# Reading changes in a minibinder against a bacterial deaminase domain

The target is a bacterial CMP/dCMP-type deaminase domain-containing protein.

Target sequence: MPEIKQQFMIRALELGEHARTKTGDNPWVGCVIVKGGKVLGEGYTHPPGKLHAEADAIRNAEAQGYSLTGATLYCTVEPCSFRGRTPSCAKTIVEKQISHVVISIRDPHPQVNGEGIRLLREGGITVTEGVEEQSVRRSLQDWLSGWE

Starting binder sequence: DPDSFDFADLFSRLSESVADLLKSLSYAMARNKRTLEELLAKAERTVDEIRDAITEEQLELTRRMIAFELRRVRRRRAAQ

The predicted pose of the binder on its target:
């Protein structure tokens, strides 16, 4: 199991901040895919109706010709789980044979919270939670306050 | 539960971009940042934006989702 590096979550946080003003009611999420200490792809949340951070990072890594087998995916917020039998971010991550997902915070949405993590684990992916949690919550503070 | 809504069924029938617009609406509904009037307006705009990209069956399911979400909003705010 690859060593978890806080620097990759910090980079994911910075990528998500790039999207802060453009996500509408969605959280501004960043994602970094790493293998062998190398960043394979980066992504962030695009405007509503466009790519999520995870899909963006996967697309960018594959556009460069990288295989994602055995990679570690860092994401500031729990991957989306809205679909059961059609590709969700969680299911796509499983299909790409990513082996480890590192999450900072869970998504507070009642239809997501914990379900993304469950789908990843059922797909054989190791999931680590809580990395850089305080920093990510600070970045998302305005968005998180709407869940009170 | 007769008031439940099958989100997975609806979302499985939609393009990625349409599904993401409905997810954004669901986030707005679940958060406490907008008035009921603002949520209704956002729901109307969302339906208008996706109408030409979905079937009549998908539109009906979307309307049921919106009604379900709004009922939950009203119930939550009445309890506060």
């Amino acid at each position: 199991m690859p060593e978890i590096k806080q620097q990759f979550m910090i980079r994911a946080l910075e990528l998500g901040e790039h999207a802060r003003t453009k996500t509408g009611d969605n959280p501004w999420v960043g994602c970094v895919i790493v293998k062998g200490g190398k960043v394979l792809g980066e992504g962030y949340t695009h405007p509503p109706g466009k790519l999520h951070a995870e899909a963006d990072a996967i697309r960018n890594a594959e556009a460069q010709g990288y295989s994602l087998t055995g990679a570690t995916l860092y994401c500031t917020v729990e991957p989306c789980s809205f679909r059961g039998r059609t590709p969700s971010c969680a299911k796509t991550i499983v299909e790409k044979q990513i082996s480890h997902v590192v999450i900072s915070i869970r998504d507070p949405h009642p239809q997501v919270n914990g379900e993304g993590i469950r789908l990843l684990r059922e797909g054989g992916i190791t999931v680590t939670e809580g990395v850089e949690e305080q920093s990510v919550r600070r970045s998302l503070q305005d968005w998180l306050s709407g869940w009170e | 539960d007769p008031d439940s809504f099958d989100f997975a069924d609806l979302f499985s029938r939609l393009s990625e971009s349409v599904a993401d617009l409905l997810k954004s609406l669901s986030y707005a509904m679940a958060r406490n940042k907008r008035t009921l009037e603002e949520l209704l307006a956002k729901a109307e705009r969302t339906v208008d934006e996706i109408r030409d990209a979905i079937t009549e069956e998908q539109l009906e399911l979307t309307r049921r989702m919106i009604a379900f979400e709004l009922r939950r909003v009203r119930r939550r705010r009445a309890a506060q």

All binding outcomes here are computed from predicted structures, and nothing is measured.

## 1. Position 32

The design puts leucine in place of Asn32, in a binder loop. In silico, this should lower affinity sharply. Asn32 forms a backbone-to-backbone hydrogen bond with target Gly146, whereas the variant cannot be placed reliably on the target. Leucine has the same backbone atoms, so that bond alone does not explain the loss. The starting binder remains the parent.

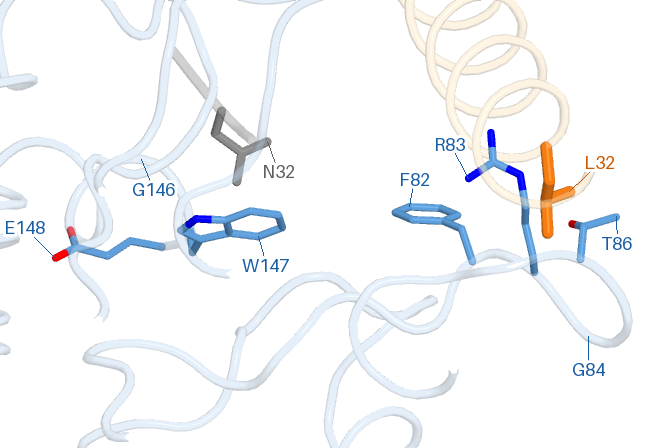
Leucine (orange) in place of Asn32 (gray), overlaid on the parent's pose, with target residues including Gly146, Trp147 and Glu148 in blue. Here and below, any dashes link polar atoms that lie close in one sampled model; a bond that most other predictions lack is treated as absent in the text.

## 2. Positions 23 and 32

Methionine in place of Lys23, with lysine in place of Asn32, is expected to strengthen the complex. In helix 2, Met23 keeps target Phe82 as a neighbor and trades His52 and Cys80 for Val112, a greasy setting that plausibly suits an uncharged chain. Lys32 retains the backbone bond and also reaches the acidic target Glu148. Either change could be responsible, and both carry forward.

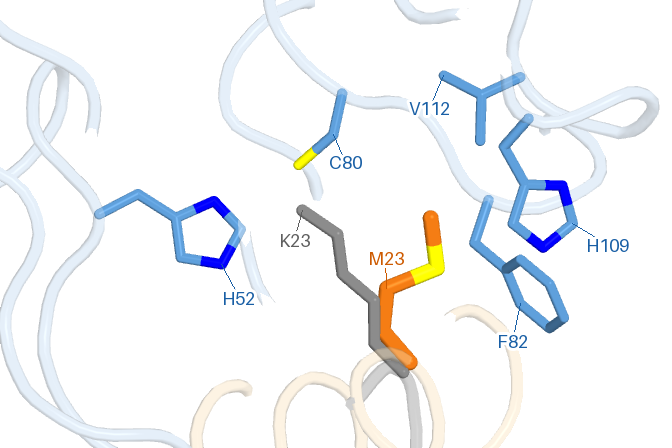
Methionine in place of Lys23, with target His52, Cys80, Phe82, His109 and Val112.

## 3. Positions 19 and 31

With leucine in place of Ala19 and valine in place of Arg31, predicted binding is down against the parent. Position 19, in helix 2, shifts from target Thr86 to Arg85. In the loop, the short valine gives up arginine's packing and hydrogen bond with target Trp143, a likely cost, although the changes are not separated. Neither is kept.

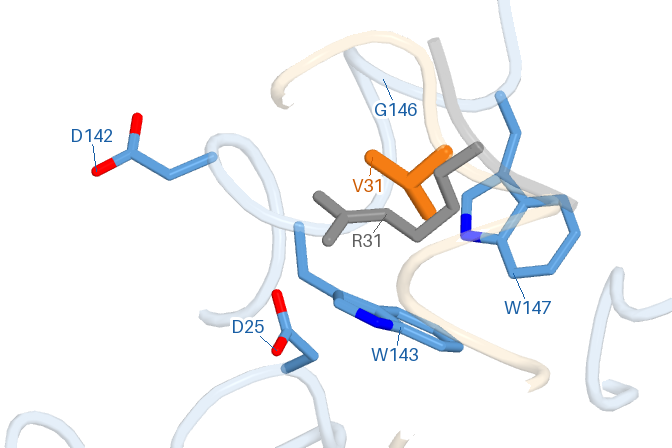
Valine in place of Arg31, with target Trp143, Gly146 and Trp147.

## 4. Positions 23 and 31

Given histidine in place of Met23 and phenylalanine in place of Arg31, the binder is predicted to bind far less readily. The parent's Met23 lies against target Phe82 and Val112, and its Arg31 bonds to the backbone of target Trp143. Rigid rings may fit these sites poorly, but there is no trustworthy pose to check. The parent stays.

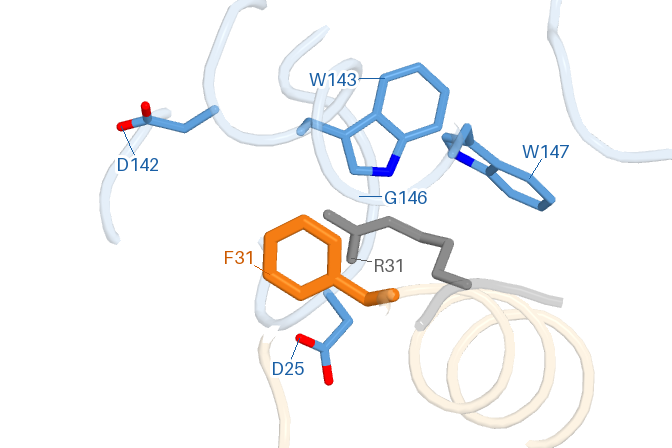
Phenylalanine in place of Arg31, with target Asp25, Trp143 and Trp147.

## 5. Position 14

The variant with phenylalanine in place of Leu14 is modelled as neither stronger nor weaker than the parent. This loop leucine only grazes target Pro87, and the larger ring finds no lasting partner. A few contacts elsewhere lapse without evident cost. The change is set aside.

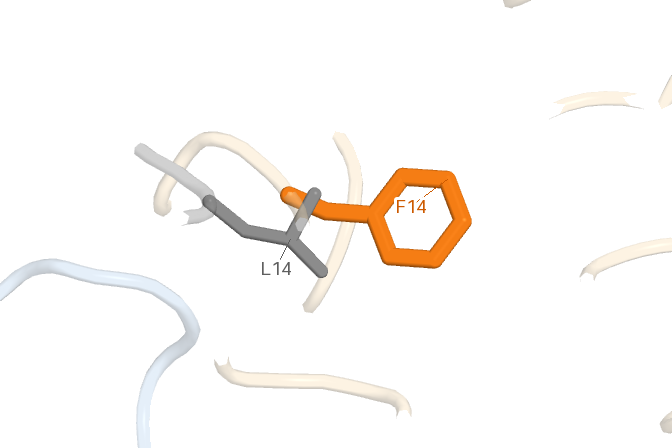
Phenylalanine in place of Leu14, with no target residue near enough to draw.

## 6. Positions 14, 24 and 37

For phenylalanine in place of Leu14, asparagine in place of Ser24 and proline in place of Glu37, the model expects binding to rise. In helix 2, Asn24 keeps serine's hydrogen bond to target Asn26, and its larger amide extends the packing from target Pro48 to Asp25 and Asn26. Phe14 now pairs its backbone with that of target Arg85, while Pro37, in helix 3, makes no stable contact.

Since Phe14 alone is neutral, Asn24 is a plausible contributor, though the changes may cooperate. All three enter the new parent.

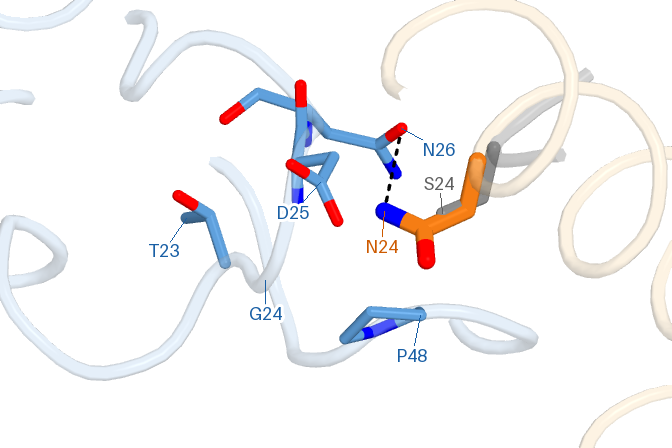
Asparagine in place of Ser24, with target Asp25, Asn26 and Pro48.

## 7. Position 16

In silico, leucine in place of Glu16 should leave affinity about the same. This helix 2 glutamate makes a salt bridge with target Arg83 and a hydrogen bond with target Thr86, both of which leucine merely brushes. Those bonds may barely repay the cost of stripping water from polar groups. The parent keeps Glu16.

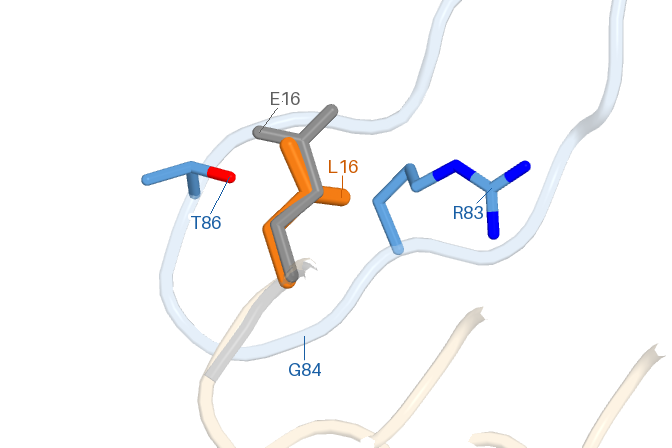
Leucine in place of Glu16, with target Arg83, Gly84 and Thr86.

## 8. Position 20

Glutamine in place of Asp20, in helix 2, is expected to leave the complex about as stable. Glutamine loses the salt bridge to target Arg83 and the bond to target Gly49's backbone, yet still rests on that glycine and hydrogen-bonds to target His52. The charge therefore seems dispensable. With no gain, Asp20 stays.

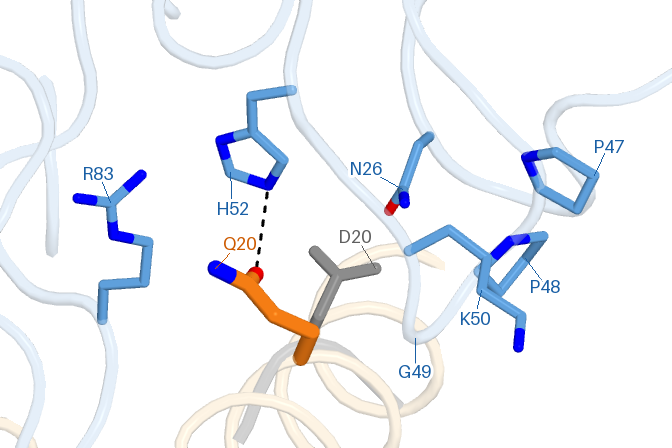
Glutamine in place of Asp20, with target Gly49, His52 and Arg83.

## 9. Positions 26, 27 and 34

With tyrosine in place of Ser26, lysine in place of Tyr27 and asparagine in place of Arg34, predicted binding is far down. In helix 2, position 26 loses its hydrogen bond to target His109, and Lys27 retains only target Trp147 from tyrosine's broad set of neighbors. In the loop, Asn34 offers target Asp25 a hydrogen bond instead of a salt bridge. Each loss could contribute, and all the changes are dropped.

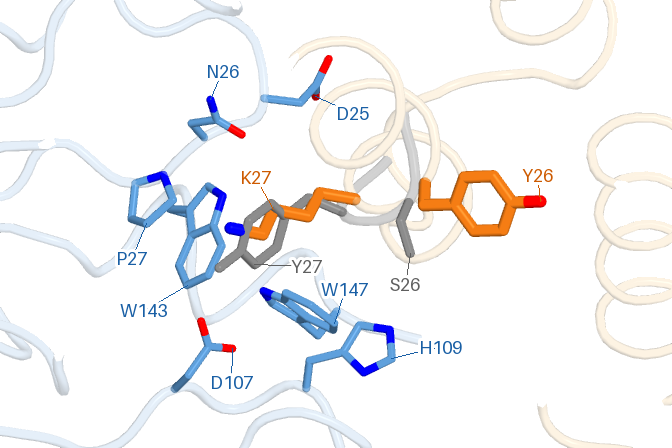
Lysine in place of Tyr27 and tyrosine in place of Ser26, with target Asp107, His109 and Trp147.

## 10. Positions 13, 14 and 20

Given lysine in place of Arg13, leucine in place of Phe14 and phenylalanine in place of Asp20, the binder is predicted to bind less readily. Position 13, in helix 1, loses its backbone bond to target Arg85, while position 14 keeps its own. Phe20 packs widely but cannot make aspartate's bonds to target Gly49, His52 and Arg83, perhaps leaving polar groups unsatisfied. The parent is retained.

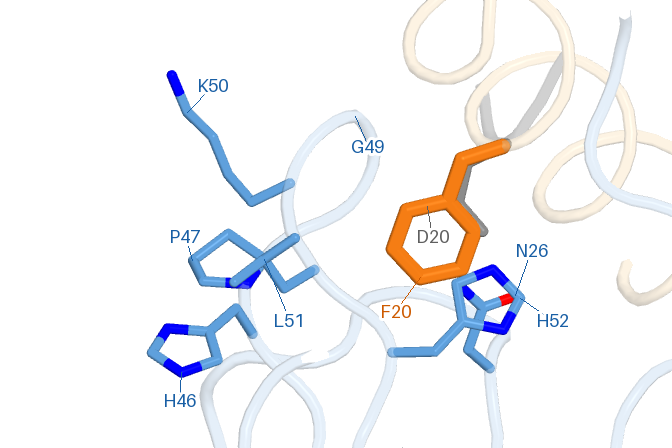
Phenylalanine in place of Asp20, with target Asn26, Gly49, Lys50 and His52.

## 11. Positions 8, 16 and 76

The variant with glutamine in place of Ala8, arginine in place of Glu16 and alanine in place of Arg76 is modelled as roughly the parent's equal. Gln8, in helix 1, skims target Ser81 and Phe82. Arg16 exchanges glutamate's contacts for a bond to the backbone of target Pro87, and Ala76, in helix 4, forfeits a salt bridge with target Glu148. These effects are presumably small or offsetting, and nothing carries forward.

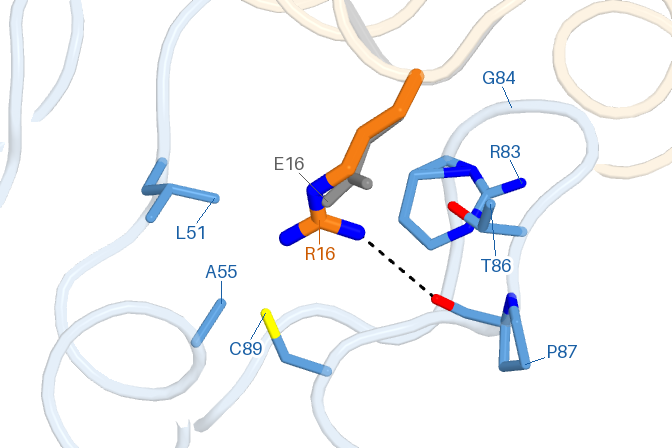
Arginine in place of Glu16, with target Arg83, Thr86 and Pro87.

## 12. Positions 23, 31 and 32

For tyrosine in place of Met23, isoleucine in place of Arg31 and glutamate in place of Lys32, the model expects binding to fall steeply. Position 23 moves from target Phe82 and His109 to His52 and Val112. Ile31 cannot reproduce arginine's salt bridge to target Asp25 or its bonds to the target backbone at Asp142 and Trp143. Glu32 loses touch with target Glu148, possibly through repulsion. The cost cannot be apportioned, and the parent stays.

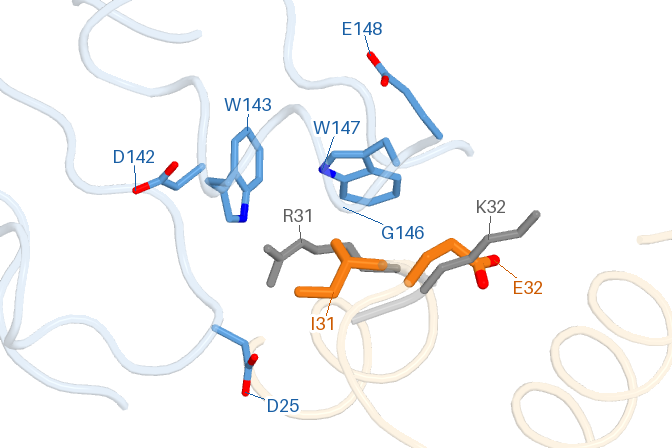
Isoleucine in place of Arg31 and glutamate in place of Lys32, with target Asp25, Trp143 and Glu148.

## 13. Position 27

In silico, lysine in place of Tyr27 should greatly lower affinity. The tyrosine nestles among target Asp25, Asn26, Pro27, Asp107, His109, Trp143 and Trp147, and hydrogen-bonds to Asp107. Lysine gains a salt bridge to that aspartate but packs only against target His109 and Trp147. A charge pair apparently cannot replace a ring that fills the site, which could also explain much of design 9. Tyr27 stays.

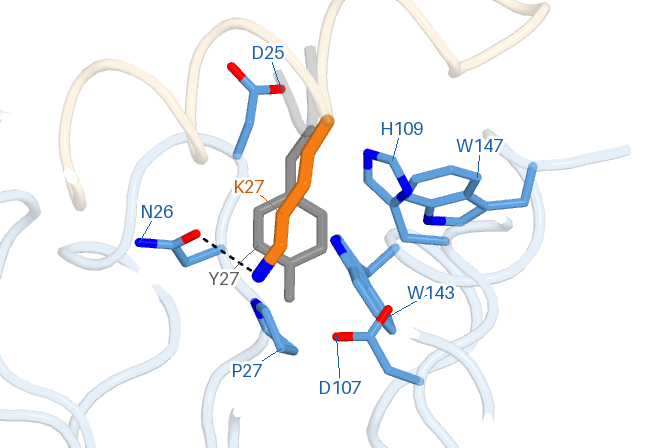
Lysine in place of Tyr27, with target Asp107, His109, Trp143 and Trp147.

## 14. Positions 26, 30 and 34

Together, asparagine in place of Ser26, isoleucine in place of Ala30 and valine in place of Arg34 are expected to weaken the complex. Position 26 still bonds to target His109, and Ile30, ending helix 2, adds packing against target His109 and Pro110. Val34 loses the salt bridge to target Asp25. That loss may be the cause, though crowding by isoleucine is also possible. None is kept.

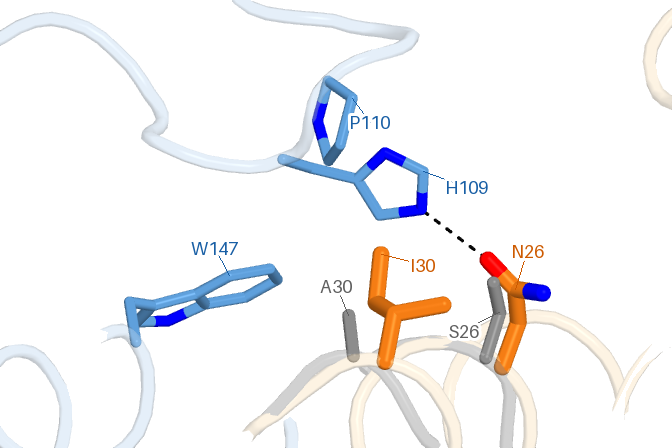
Isoleucine in place of Ala30 and asparagine in place of Ser26, with target His109, Pro110 and Trp147.

## 15. Position 21

With phenylalanine in place of Leu21, in helix 2, predicted binding is up against the parent. Both residues lie on target Pro48 and Gly49, and binder Ser17 now leans on that glycine too. Proline and glycine offer a ring and exposed backbone, which a flat aromatic face probably covers better than branched leucine does. This design becomes the parent.

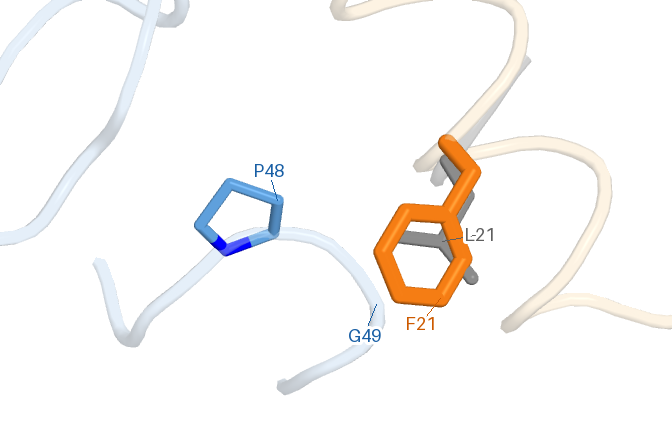
Phenylalanine in place of Leu21, with target Pro48 and Gly49.

## 16. Positions 16 and 31

Given aspartate in place of Glu16 and glutamate in place of Arg31, the binder is predicted to bind less readily. Asp16 trades the salt bridge with target Arg83 for bonds to the target backbone from Gly84 to Thr86. Glu31 loses arginine's bonds and tryptophan packing and sets a negative charge beside target Asp25, making it the likelier culprit. Both changes are dropped.

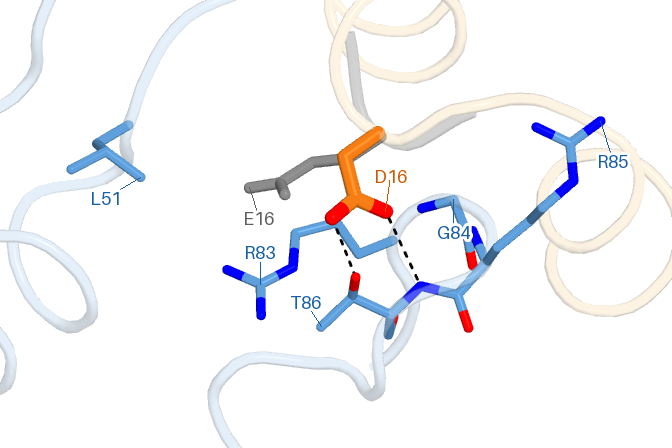
Aspartate in place of Glu16, with target Arg83, Gly84, Arg85 and Thr86.

## 17. Position 21

The variant with proline in place of Phe21 is modelled as a weaker binder than the parent. Packing on target Pro48 and Gly49 disappears, as does binder Ser17's hold on that glycine. Proline lacks a backbone amide hydrogen, so it may also distort helix 2. Phe21 stays.

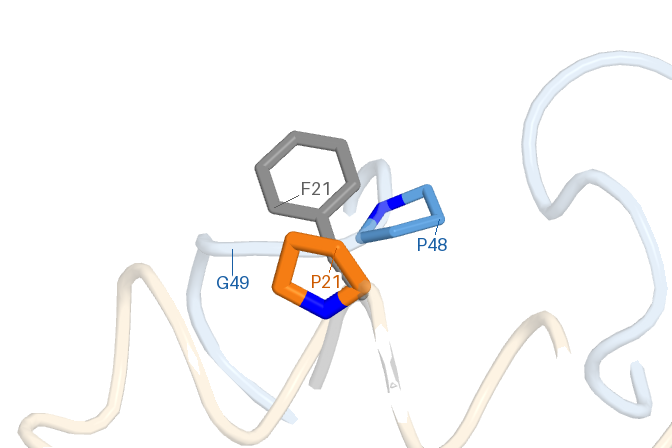
Proline in place of Phe21, with target Pro48 and Gly49.

## 18. Position 34

For tyrosine in place of Arg34, the model expects binding to hold. The loop's salt bridge to target Asp25 gives way to a hydrogen bond and packing with the same residue, which appear to compensate. The parent keeps its arginine.

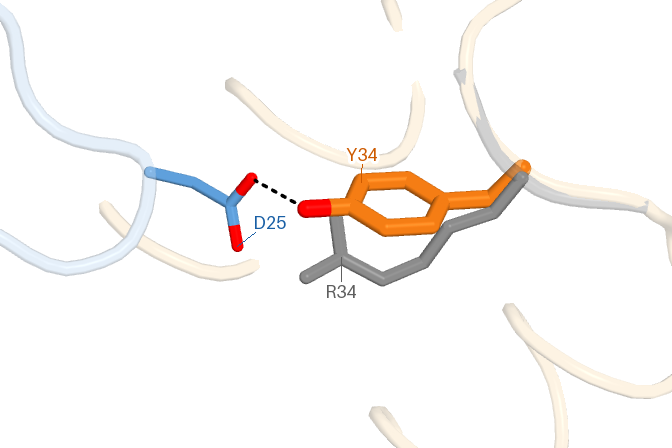
Tyrosine in place of Arg34, with target Asp25.

## 19. Position 72

In silico, glutamine in place of Arg72 should not appreciably alter affinity. From helix 4, arginine only just reaches target Pro110 and Gln111, and glutamine has no persistent contact, so there is probably little to lose. The change is not adopted.

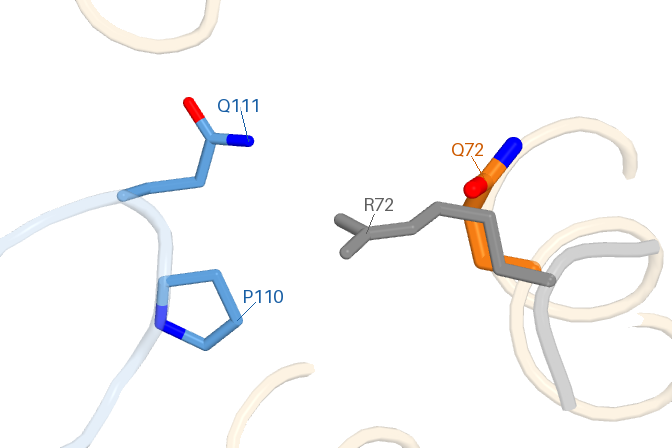
Glutamine in place of Arg72, with target Pro110 and Gln111.

## What this target wants from a binder

Design 15 is the best overall, with a confidently modelled interface and far stronger predicted binding than the start. Its changed residues are Phe14, Phe21, Met23, Asn24, Lys32 and Pro37.

Final sequence: DPDSFDFADLFSRFSESVADFLMNLSYAMARKKRTLPELLAKAERTVDEIRDAITEEQLELTRRMIAFELRRVRRRRAAQ

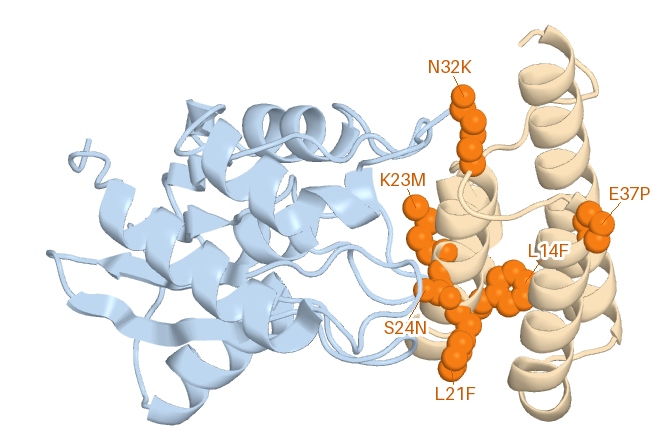
The whole final complex, with the target pale blue, the binder pale orange and side chains that differ from the start as orange spheres.

The predictions favor an interface carried by the binder's helix 2 and the following loop. Single changes give the clearest support to two aromatics: Tyr27, in the site lined by target Asp107, His109, Trp143 and Trp147, and Phe21, over target Pro48 and Gly49. Binder Arg31 also appears favored, linking target Asp25 to the backbone around target Trp143. Every design replacing it fares worse, though each carries other changes.

At binder positions 20 and 34, the predictions suggest keeping a side chain that bonds to target His52 and Asp25 respectively, with charge optional. Hydrophobic Met23, polar Asn24 and basic Lys32 are favored only as parts of combinations, while binder positions 16 and 72 look tolerant.

On the binder, the predictions argue against lysine at 27, proline at 21 and leucine at 32 and, less directly, against hydrophobic or acidic residues at 31.